Engineer: The binder covers a mostly helical surface, with some adjoining loop, on a NusA-like transcription termination signal-binding factor from the DPANN group.

The target sequence is: MTTLKYDLEVLGYMNYFKRVTKLNPKDCFTAGESIVFFAPEGKAGLAIGKNGQNVALLQDKLKKNIKVMEFGDDAEKLIANYVFPLKPASISISERSGKRIIEIKFNYPRERRSLLANTQTKLKQLKTIVNRYHPEIADLRVLQ

The starting antibody Fv is: VH: EVKLLESGPGLVAPSESLSITCTISGFSLSKSDISWIRQPPGKGLEWLGVISDKGKTTFNSLFKSRLSITRDNSKSQVFLEMDSLQTDDTAMYYCAKESVALLIGYWGQGTSVTVSS VL: EIVMTQSPKFMSTSIGDRVNITCKATQNVENFLTWYQQKPGQSPQALIFLASYRHTGVPARFTGSGSGTDFTLTINNVKSEDLADYFCLQYYTDPFTFGSGTKLEIK

Folding the sequences together gives this model.
Amino acid sequence: MTTLKYDLEVLGYMNYFKRVTKLNPKDCFTAGESIVFFAPEGKAGLAIGKNGQNVALLQDKLKKNIKVMEFGDDAEKLIANYVFPLKPASISISERSGKRIIEIKFNYPRERRSLLANTQTKLKQLKTIVNRYHPEIADLRVLQ
Amino acid sequence: EVKLLESGPGLVAPSESLSITCTISGFSLSKSDISWIRQPPGKGLEWLGVISDKGKTTFNSLFKSRLSITRDNSKSQVFLEMDSLQTDDTAMYYCAKESVALLIGYWGQGTSVTVSS
Amino acid sequence: EIVMTQSPKFMSTSIGDRVNITCKATQNVENFLTWYQQKPGQSPQALIFLASYRHTGVPARFTGSGSGTDFTLTINNVKSEDLADYFCLQYYTDPFTFGSGTKLEIK
Repeated sequence: MTTLKYDLEVLGYMNYFKRVTKLNPKDCFTAGESIVFFAPEGKAGLAIGKNGQNVALLQDKLKKNIKVMEFGDDAEKLIANYVFPLKPASISISERSGKRIIEIKFNYPRERRSLLANTQTKLKQLKTIVNRYHPEIADLRVLQ
Repeated sequence: EVKLLESGPGLVAPSESLSITCTISGFSLSKSDISWIRQPPGKGLEWLGVISDKGKTTFNSLFKSRLSITRDNSKSQVFLEMDSLQTDDTAMYYCAKESVALLIGYWGQGTSVTVSS
Repeated sequence: EIVMTQSPKFMSTSIGDRVNITCKATQNVENFLTWYQQKPGQSPQALIFLASYRHTGVPARFTGSGSGTDFTLTINNVKSEDLADYFCLQYYTDPFTFGSGTKLEIK
């Protein structure tokens, strides 16, 4: 008997992703009105498809916004993959009161504003993603 | 609670048309795909077709020339029309809500249609 | 279209027995297969989806296995309430097609 690792809805999302993209997703979960899929490392472009055709098909059928990310094995890679095409000047880990904090700095104010826009929706999603794989990270902060 | 309820004519004469209404509750029709399936007496299930949330239809090729599926989101209703009925169109007719994992996950109770003179 | 062939078409068994019902596809359908149970006078109900995952509330004595072209529904410790018709459905590609069905009777 197979033990269910994901709930039925998410398992359905993962299998439909495989049908469309021909890739096994590394992971899948919902975040607000979005479904986040983790493609195998180096495969996000294949998953998205030419001119985003696979993402468009997934969005139409699954009735939610689709975010495709590459899996990254450390928090720095994960963050860099999330914020792409923005390029952080640095992503560093510091310790404050025994807790590990990630600090992100951009070269230009417009890049910082882009991540923090819309009531910090992107930053909140990024925090959710990082917490999923690196629960030892207590907070993410975007420096000036 | 997800519910689907079919309502149809019961008895239809040969060569006439069939019209069945599927009324839904407990979910948003405007974001849902609805399938139609039938089951002749003592026989297996036959998939008839589907209407998407955007109104796109796909039909089983065996029935395509005789079928029409339409929707009215404001009434929470989906409609099946079938032309030129013959006695072998006698069946229980079901509407169902699709889901990605199960495909046909929530079925109506069915409505019986008998084609007889 | 993909033809789904079920075997056996009819089976008579005793309470407590183990029953295997098979579904064979003419083409690879990966794991896009659902098993349904239809008790007399009722509409179909999903038992197993994606070939091997039990639907909510389905007893553990029902299991699904297989992938590709060959699929099996296993009923362990058959009970009187298992009197039903059993169908598979492939949903890999349009048109979606049901298996020919298996009628299970209890002696």

What meets what?

Analyst: Numbering runs sequentially along each chain. Light-chain residues meet target L8, L11, N15 and R19. Heavy-chain V100 rests against target G12, Y16 and L62, while heavy-chain acids pair with target K61 and K63. All structures and outcomes here are computed and await experimental testing.

Engineer: What's the binding outcome of heavy-chain D33W + light-chain F32Q?

Analyst: A predicted reduction. In the parent, our best design so far, D33 pairs with target K61 and K63, and F32 lies against target N15 and R19. The variant has no reliable pose, but losing either the charge or the ring could hurt.

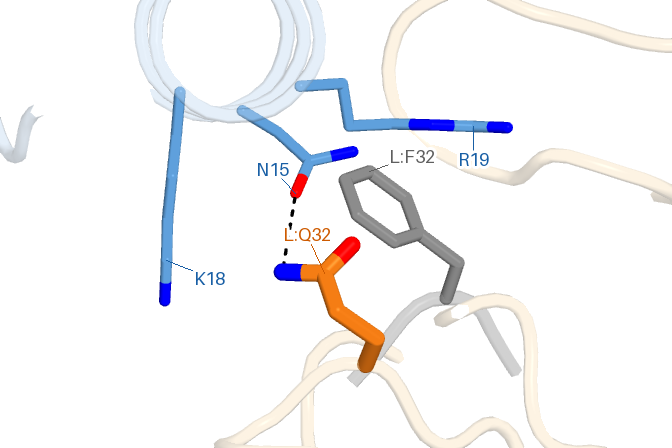
Light-chain F32Q near target N15, K18 and R19, with the old side chain gray, the new orange and target residues blue. Here and below, any dashes link polar atoms that lie close in one sampled model; only those that persist from model to model count as bonds in the text.

Engineer: How would light-chain F32L + Y91E + T93S change the interaction?

Analyst: It is predicted to weaken it. F32, Y91 and, marginally, T93 all contact target R19 in the parent. The variant's placement is uncertain; removing two rings from this area may be the cost.

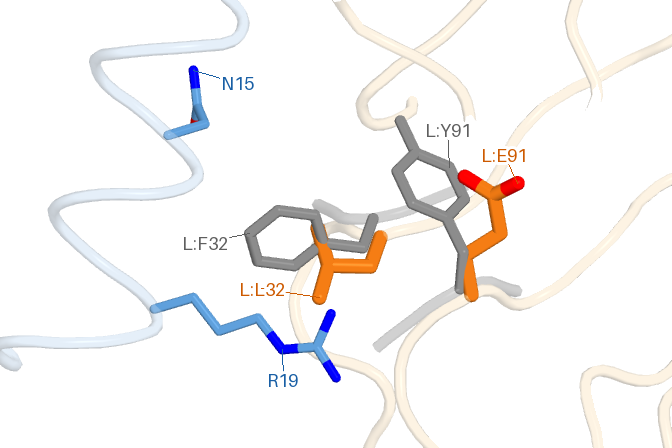
Light-chain F32L + Y91E, overlaid on the parent's pose, near target N15 and R19.

Engineer: Is heavy-chain K31R + light-chain F32Y likely to gain or lose affinity?

Analyst: A large gain is predicted, making this the new parent. K31 only grazes target K63, whereas R31 forms a salt bridge with target E33. Y32 keeps the ring's packing and adds a hydrogen bond to target N15. Either could help. The pose shifts, giving up the heavy-chain E98 bridge to target K61 and heavy-chain V100's packing on target G12.

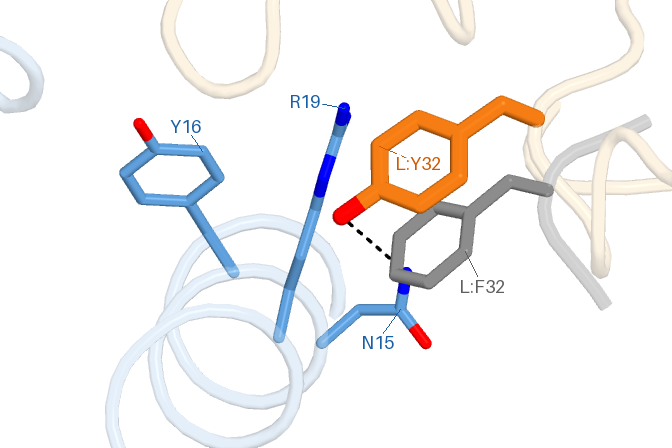
Light-chain F32Y near target N15, Y16 and R19.

Engineer: If I introduce light-chain N31H + Y32F, what happens to binding?

Analyst: Predicted binding falls sharply. Both original residues hydrogen-bond to target N15. The variant cannot be placed reliably, but phenylalanine lacks the hydroxyl, and histidine may not reproduce asparagine's geometry.

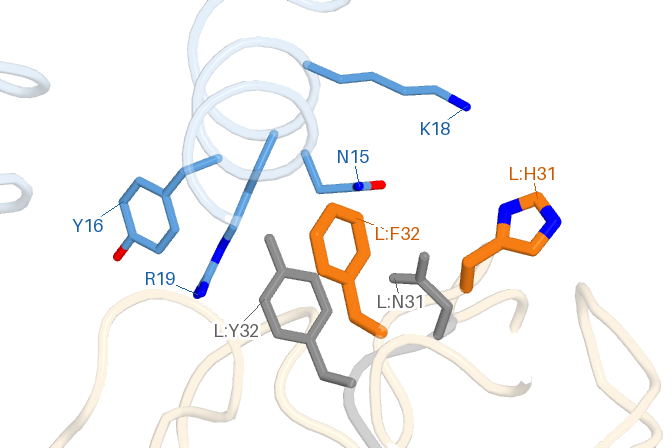
Light-chain N31H + Y32F near target N15, Y16, K18 and R19.

Engineer: Say we make light-chain H55N + F96Y. Gain, loss or no real change?

Analyst: A predicted gain, and we carry both forward. Position 55 still only brushes target L8, and Y96 now just reaches target K61. The benefit may be indirect: packing appears between heavy-chain V100 and target G12, heavy-chain A101 and target L8, and light-chain F49 and target L11.

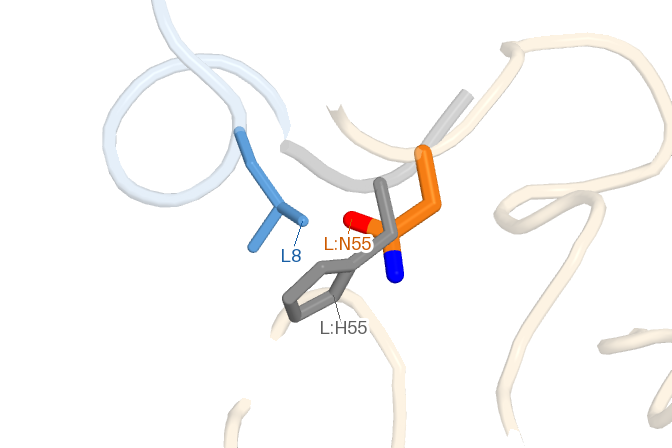
Light-chain H55N near target L8.

Engineer: What's the outcome of heavy-chain S99T + L102I?

Analyst: No meaningful shift is predicted, so the parent stays. T99 loses a faint contact with target L8, while I102 packs there as leucine does. Heavy-chain R31 gains a hydrogen bond to target K63's backbone but approaches the like-charged target K64, effects that may cancel.

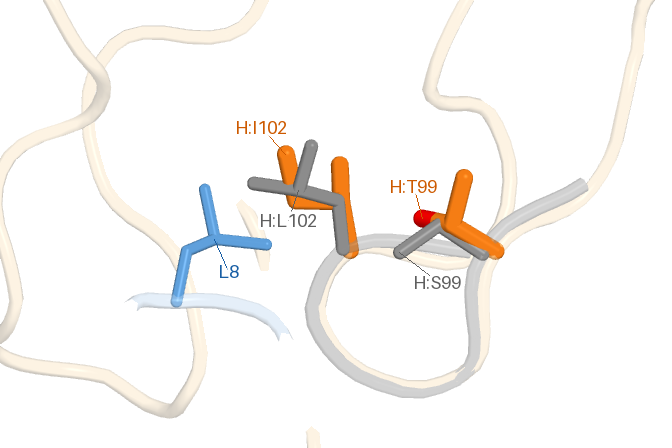
Heavy-chain S99T + L102I near target L8.

Engineer: How would light-chain Y32W + Y53N change the interaction?

Analyst: It likely wouldn't, and we keep the parent. W32 trades the hydrogen bond to target N15 for broader packing across N15, Y16 and R19. N53 gives up most of tyrosine's contact with target L11. The larger ring at 32 may compensate.

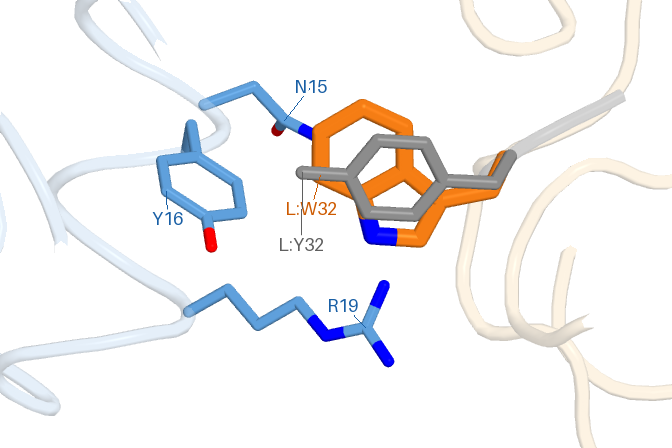
Light-chain Y32W near target N15, Y16 and R19.

Engineer: Would heavy-chain V100E + L102I + light-chain N31H gain or lose affinity?

Analyst: A large loss is expected. No dependable pose emerges. V100 sits against target G12 and L62, where burying a charge is probably costly. I102 seemed tolerable beside target L8 earlier, but N31H again replaces a partner of target N15, so the blame is unresolved.

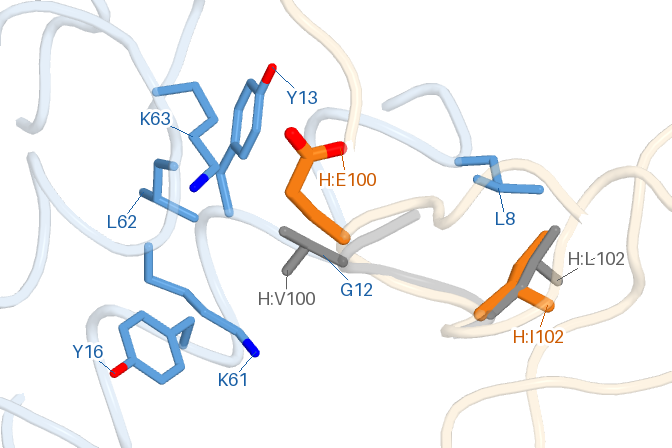
Heavy-chain V100E + L102I, overlaid on the parent's pose, near target L8, G12, Y16 and L62.

Engineer: What happens with heavy-chain L102H + light-chain N55G + Y96N?

Analyst: Predicted binding drops steeply. H102 loses leucine's packing on target L8, N96 leaves target K61, and G55 only skims target K5, Y6 and L11. The binder shifts, gaining backbone hydrogen bonds to target N15 but losing the heavy-chain R31 and D33 bridges to target E33 and K63, apparently a poor exchange.

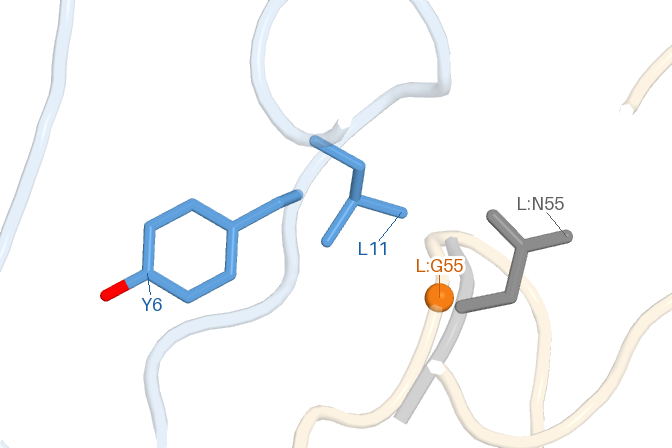
Light-chain N55G near target Y6 and L11, with the parent overlaid on the new pose.

Engineer: Heavy-chain A101G + light-chain F49W + Y96F: gain, loss or no real change?

Analyst: A large predicted loss. In the parent, A101 and framework residue F49 pack against target L8, F49 also meets L11, and Y96 grazes K61. Glycine might leave a gap and tryptophan might crowd the patch, though the variant's pose is too uncertain to tell.

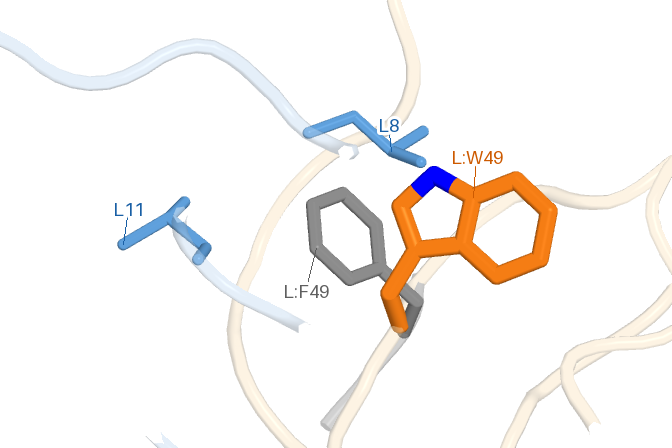
Light-chain F49W, overlaid on the parent's pose, near target L8 and L11.

Engineer: What's the outcome of light-chain N31P + Y96D?

Analyst: A large predicted reduction, with no trustworthy pose. Proline cannot supply N31's hydrogen bond to target N15 and may distort the loop. Aspartate replaces the ring bordering target K61, and the nearby opposite charge does not rescue the pair.

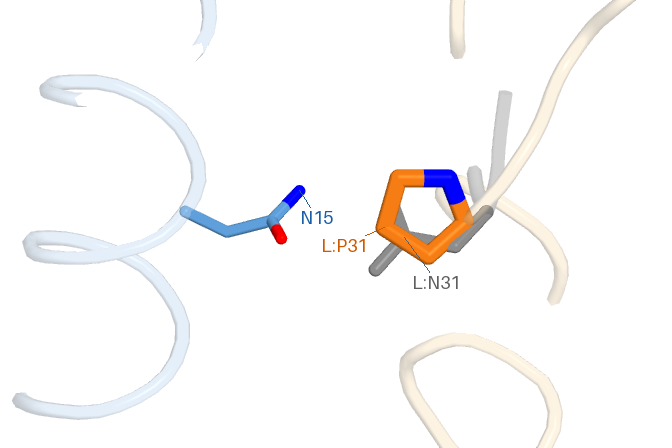
Light-chain N31P, overlaid on the parent's pose, near target N15.

Engineer: How would heavy-chain D53Q + light-chain Y53A change the interaction?

Analyst: It is predicted to weaken it greatly, leaving the pose unresolved. Glutamine cannot keep D53's salt bridge to target K63, and alanine removes the ring covering target L11. Either may matter.

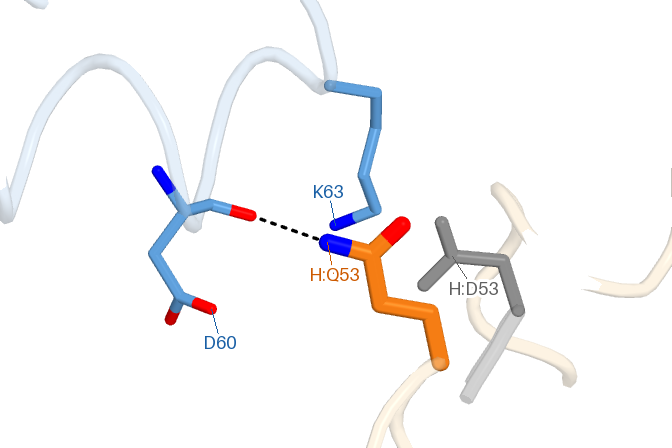
Heavy-chain D53Q near target D60 and K63.

Engineer: Is heavy-chain D53T + light-chain Y92L likely to gain or lose affinity?

Analyst: It is predicted to lose a great deal, with no settled pose. Threonine also lacks the charge for target K63. Y92 packs against target R19 and hydrogen-bonds to it through the backbone; leucine could keep that bond but offers no flat ring for the arginine.

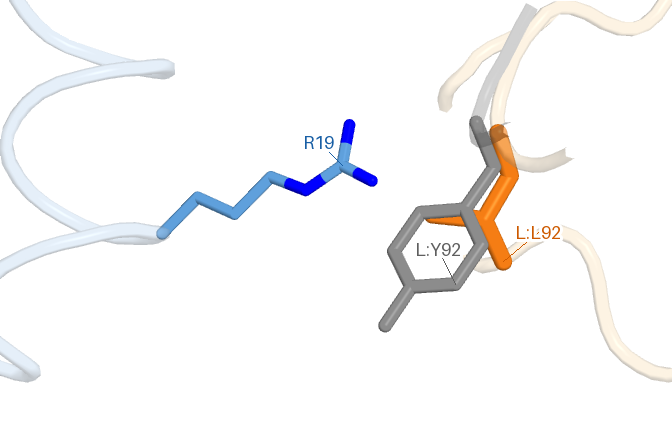
Light-chain Y92L near target R19.

Engineer: What happens with heavy-chain D53G + light-chain Y53N?

Analyst: Predicted binding decreases markedly. G53 loses the salt bridge and packing with target K63, and N53 hardly reaches target L11. Since Y53N is tolerated alongside Y32W, the missing aspartate is the stronger suspect, though it is never changed alone.

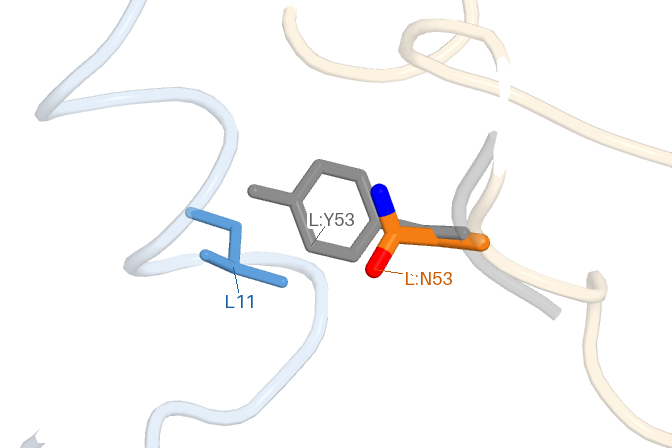
Light-chain Y53N near target L11.

Engineer: Heavy-chain A101Q + light-chain Y32L + N55M: gain, loss or no real change?

Analyst: A large predicted loss. In a shifted pose, Q101 leaves target L8 to pack on Y16 and R19 and hydrogen-bond to R19. L32 loses the hydrogen bond to target N15 and most of its packing, while M55 makes only glancing contacts. The bridges from heavy-chain R31 and D33 break again, and the new contacts seem insufficient to replace them.

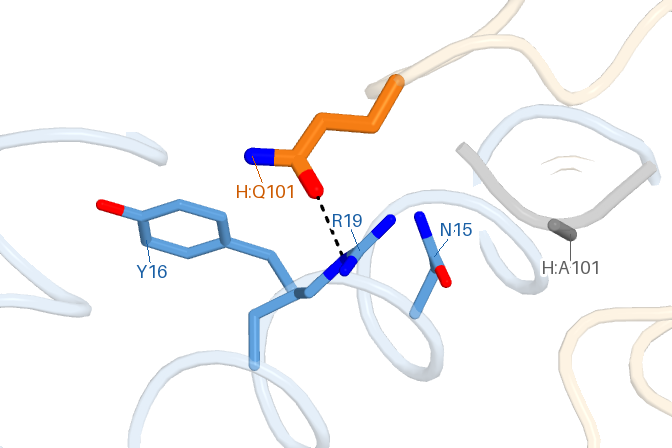
Heavy-chain A101Q near target N15, Y16 and R19, with the parent overlaid on the new pose.

Engineer: What's the outcome of heavy-chain L102I + L103G + light-chain S52K?

Analyst: A predicted improvement, and all three mutations are kept. I102 maintains the packing on target L8. Neither of the other positions contacts the target steadily, before or after, so direct contacts don't explain the gain. Heavy-chain V100 does add packing on target Y13 and Y16, perhaps because glycine lets its loop settle differently.

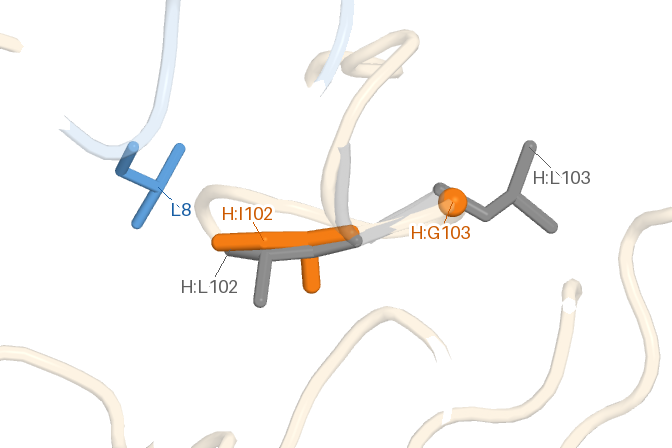
Heavy-chain L102I + L103G near target L8.

Engineer: Which design comes out best?

Analyst: That last variant, with heavy-chain K31R + L102I + L103G and light-chain F32Y + S52K + H55N + F96Y. Its modelled interface is confident, and its predicted binding is far better than the start's.

Its sequence is: VH: EVKLLESGPGLVAPSESLSITCTISGFSLSRSDISWIRQPPGKGLEWLGVISDKGKTTFNSLFKSRLSITRDNSKSQVFLEMDSLQTDDTAMYYCAKESVAIGIGYWGQGTSVTVSS VL: EIVMTQSPKFMSTSIGDRVNITCKATQNVENYLTWYQQKPGQSPQALIFLAKYRNTGVPARFTGSGSGTDFTLTINNVKSEDLADYFCLQYYTDPYTFGSGTKLEIK

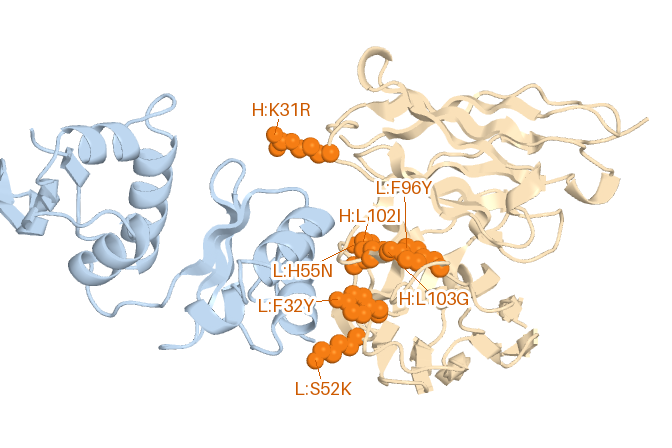
The final complex, with the target pale blue, the binder pale orange and side chains that differ from the start as orange spheres.

Engineer: What does this target want from a binder?

Analyst: Mutations always come in groups here, so single-position preferences are inferences. The predictions favor nonpolar cover for target L8 and L11, from heavy-chain A101 and I102 and light-chain F49 and L50, helped by light-chain Y53. They favor a compact hydrophobe at heavy-chain 100, against target G12, Y13, Y16, K61 and L62.

Target N15 and R19 suit hydrogen bonds and rings: light-chain N31, tyrosine or possibly tryptophan at light-chain 32, and light-chain Y92. The charged edge suits opposite charges, with heavy-chain D33 and D53 facing target K63, heavy-chain R31 facing target E33, and heavy-chain K54 facing target D60.

The predictions argue against neutralizing those aspartates, replacing light-chain N31, removing the rings beside target R19, or putting polar or charged side chains at heavy-chain 100 to 102.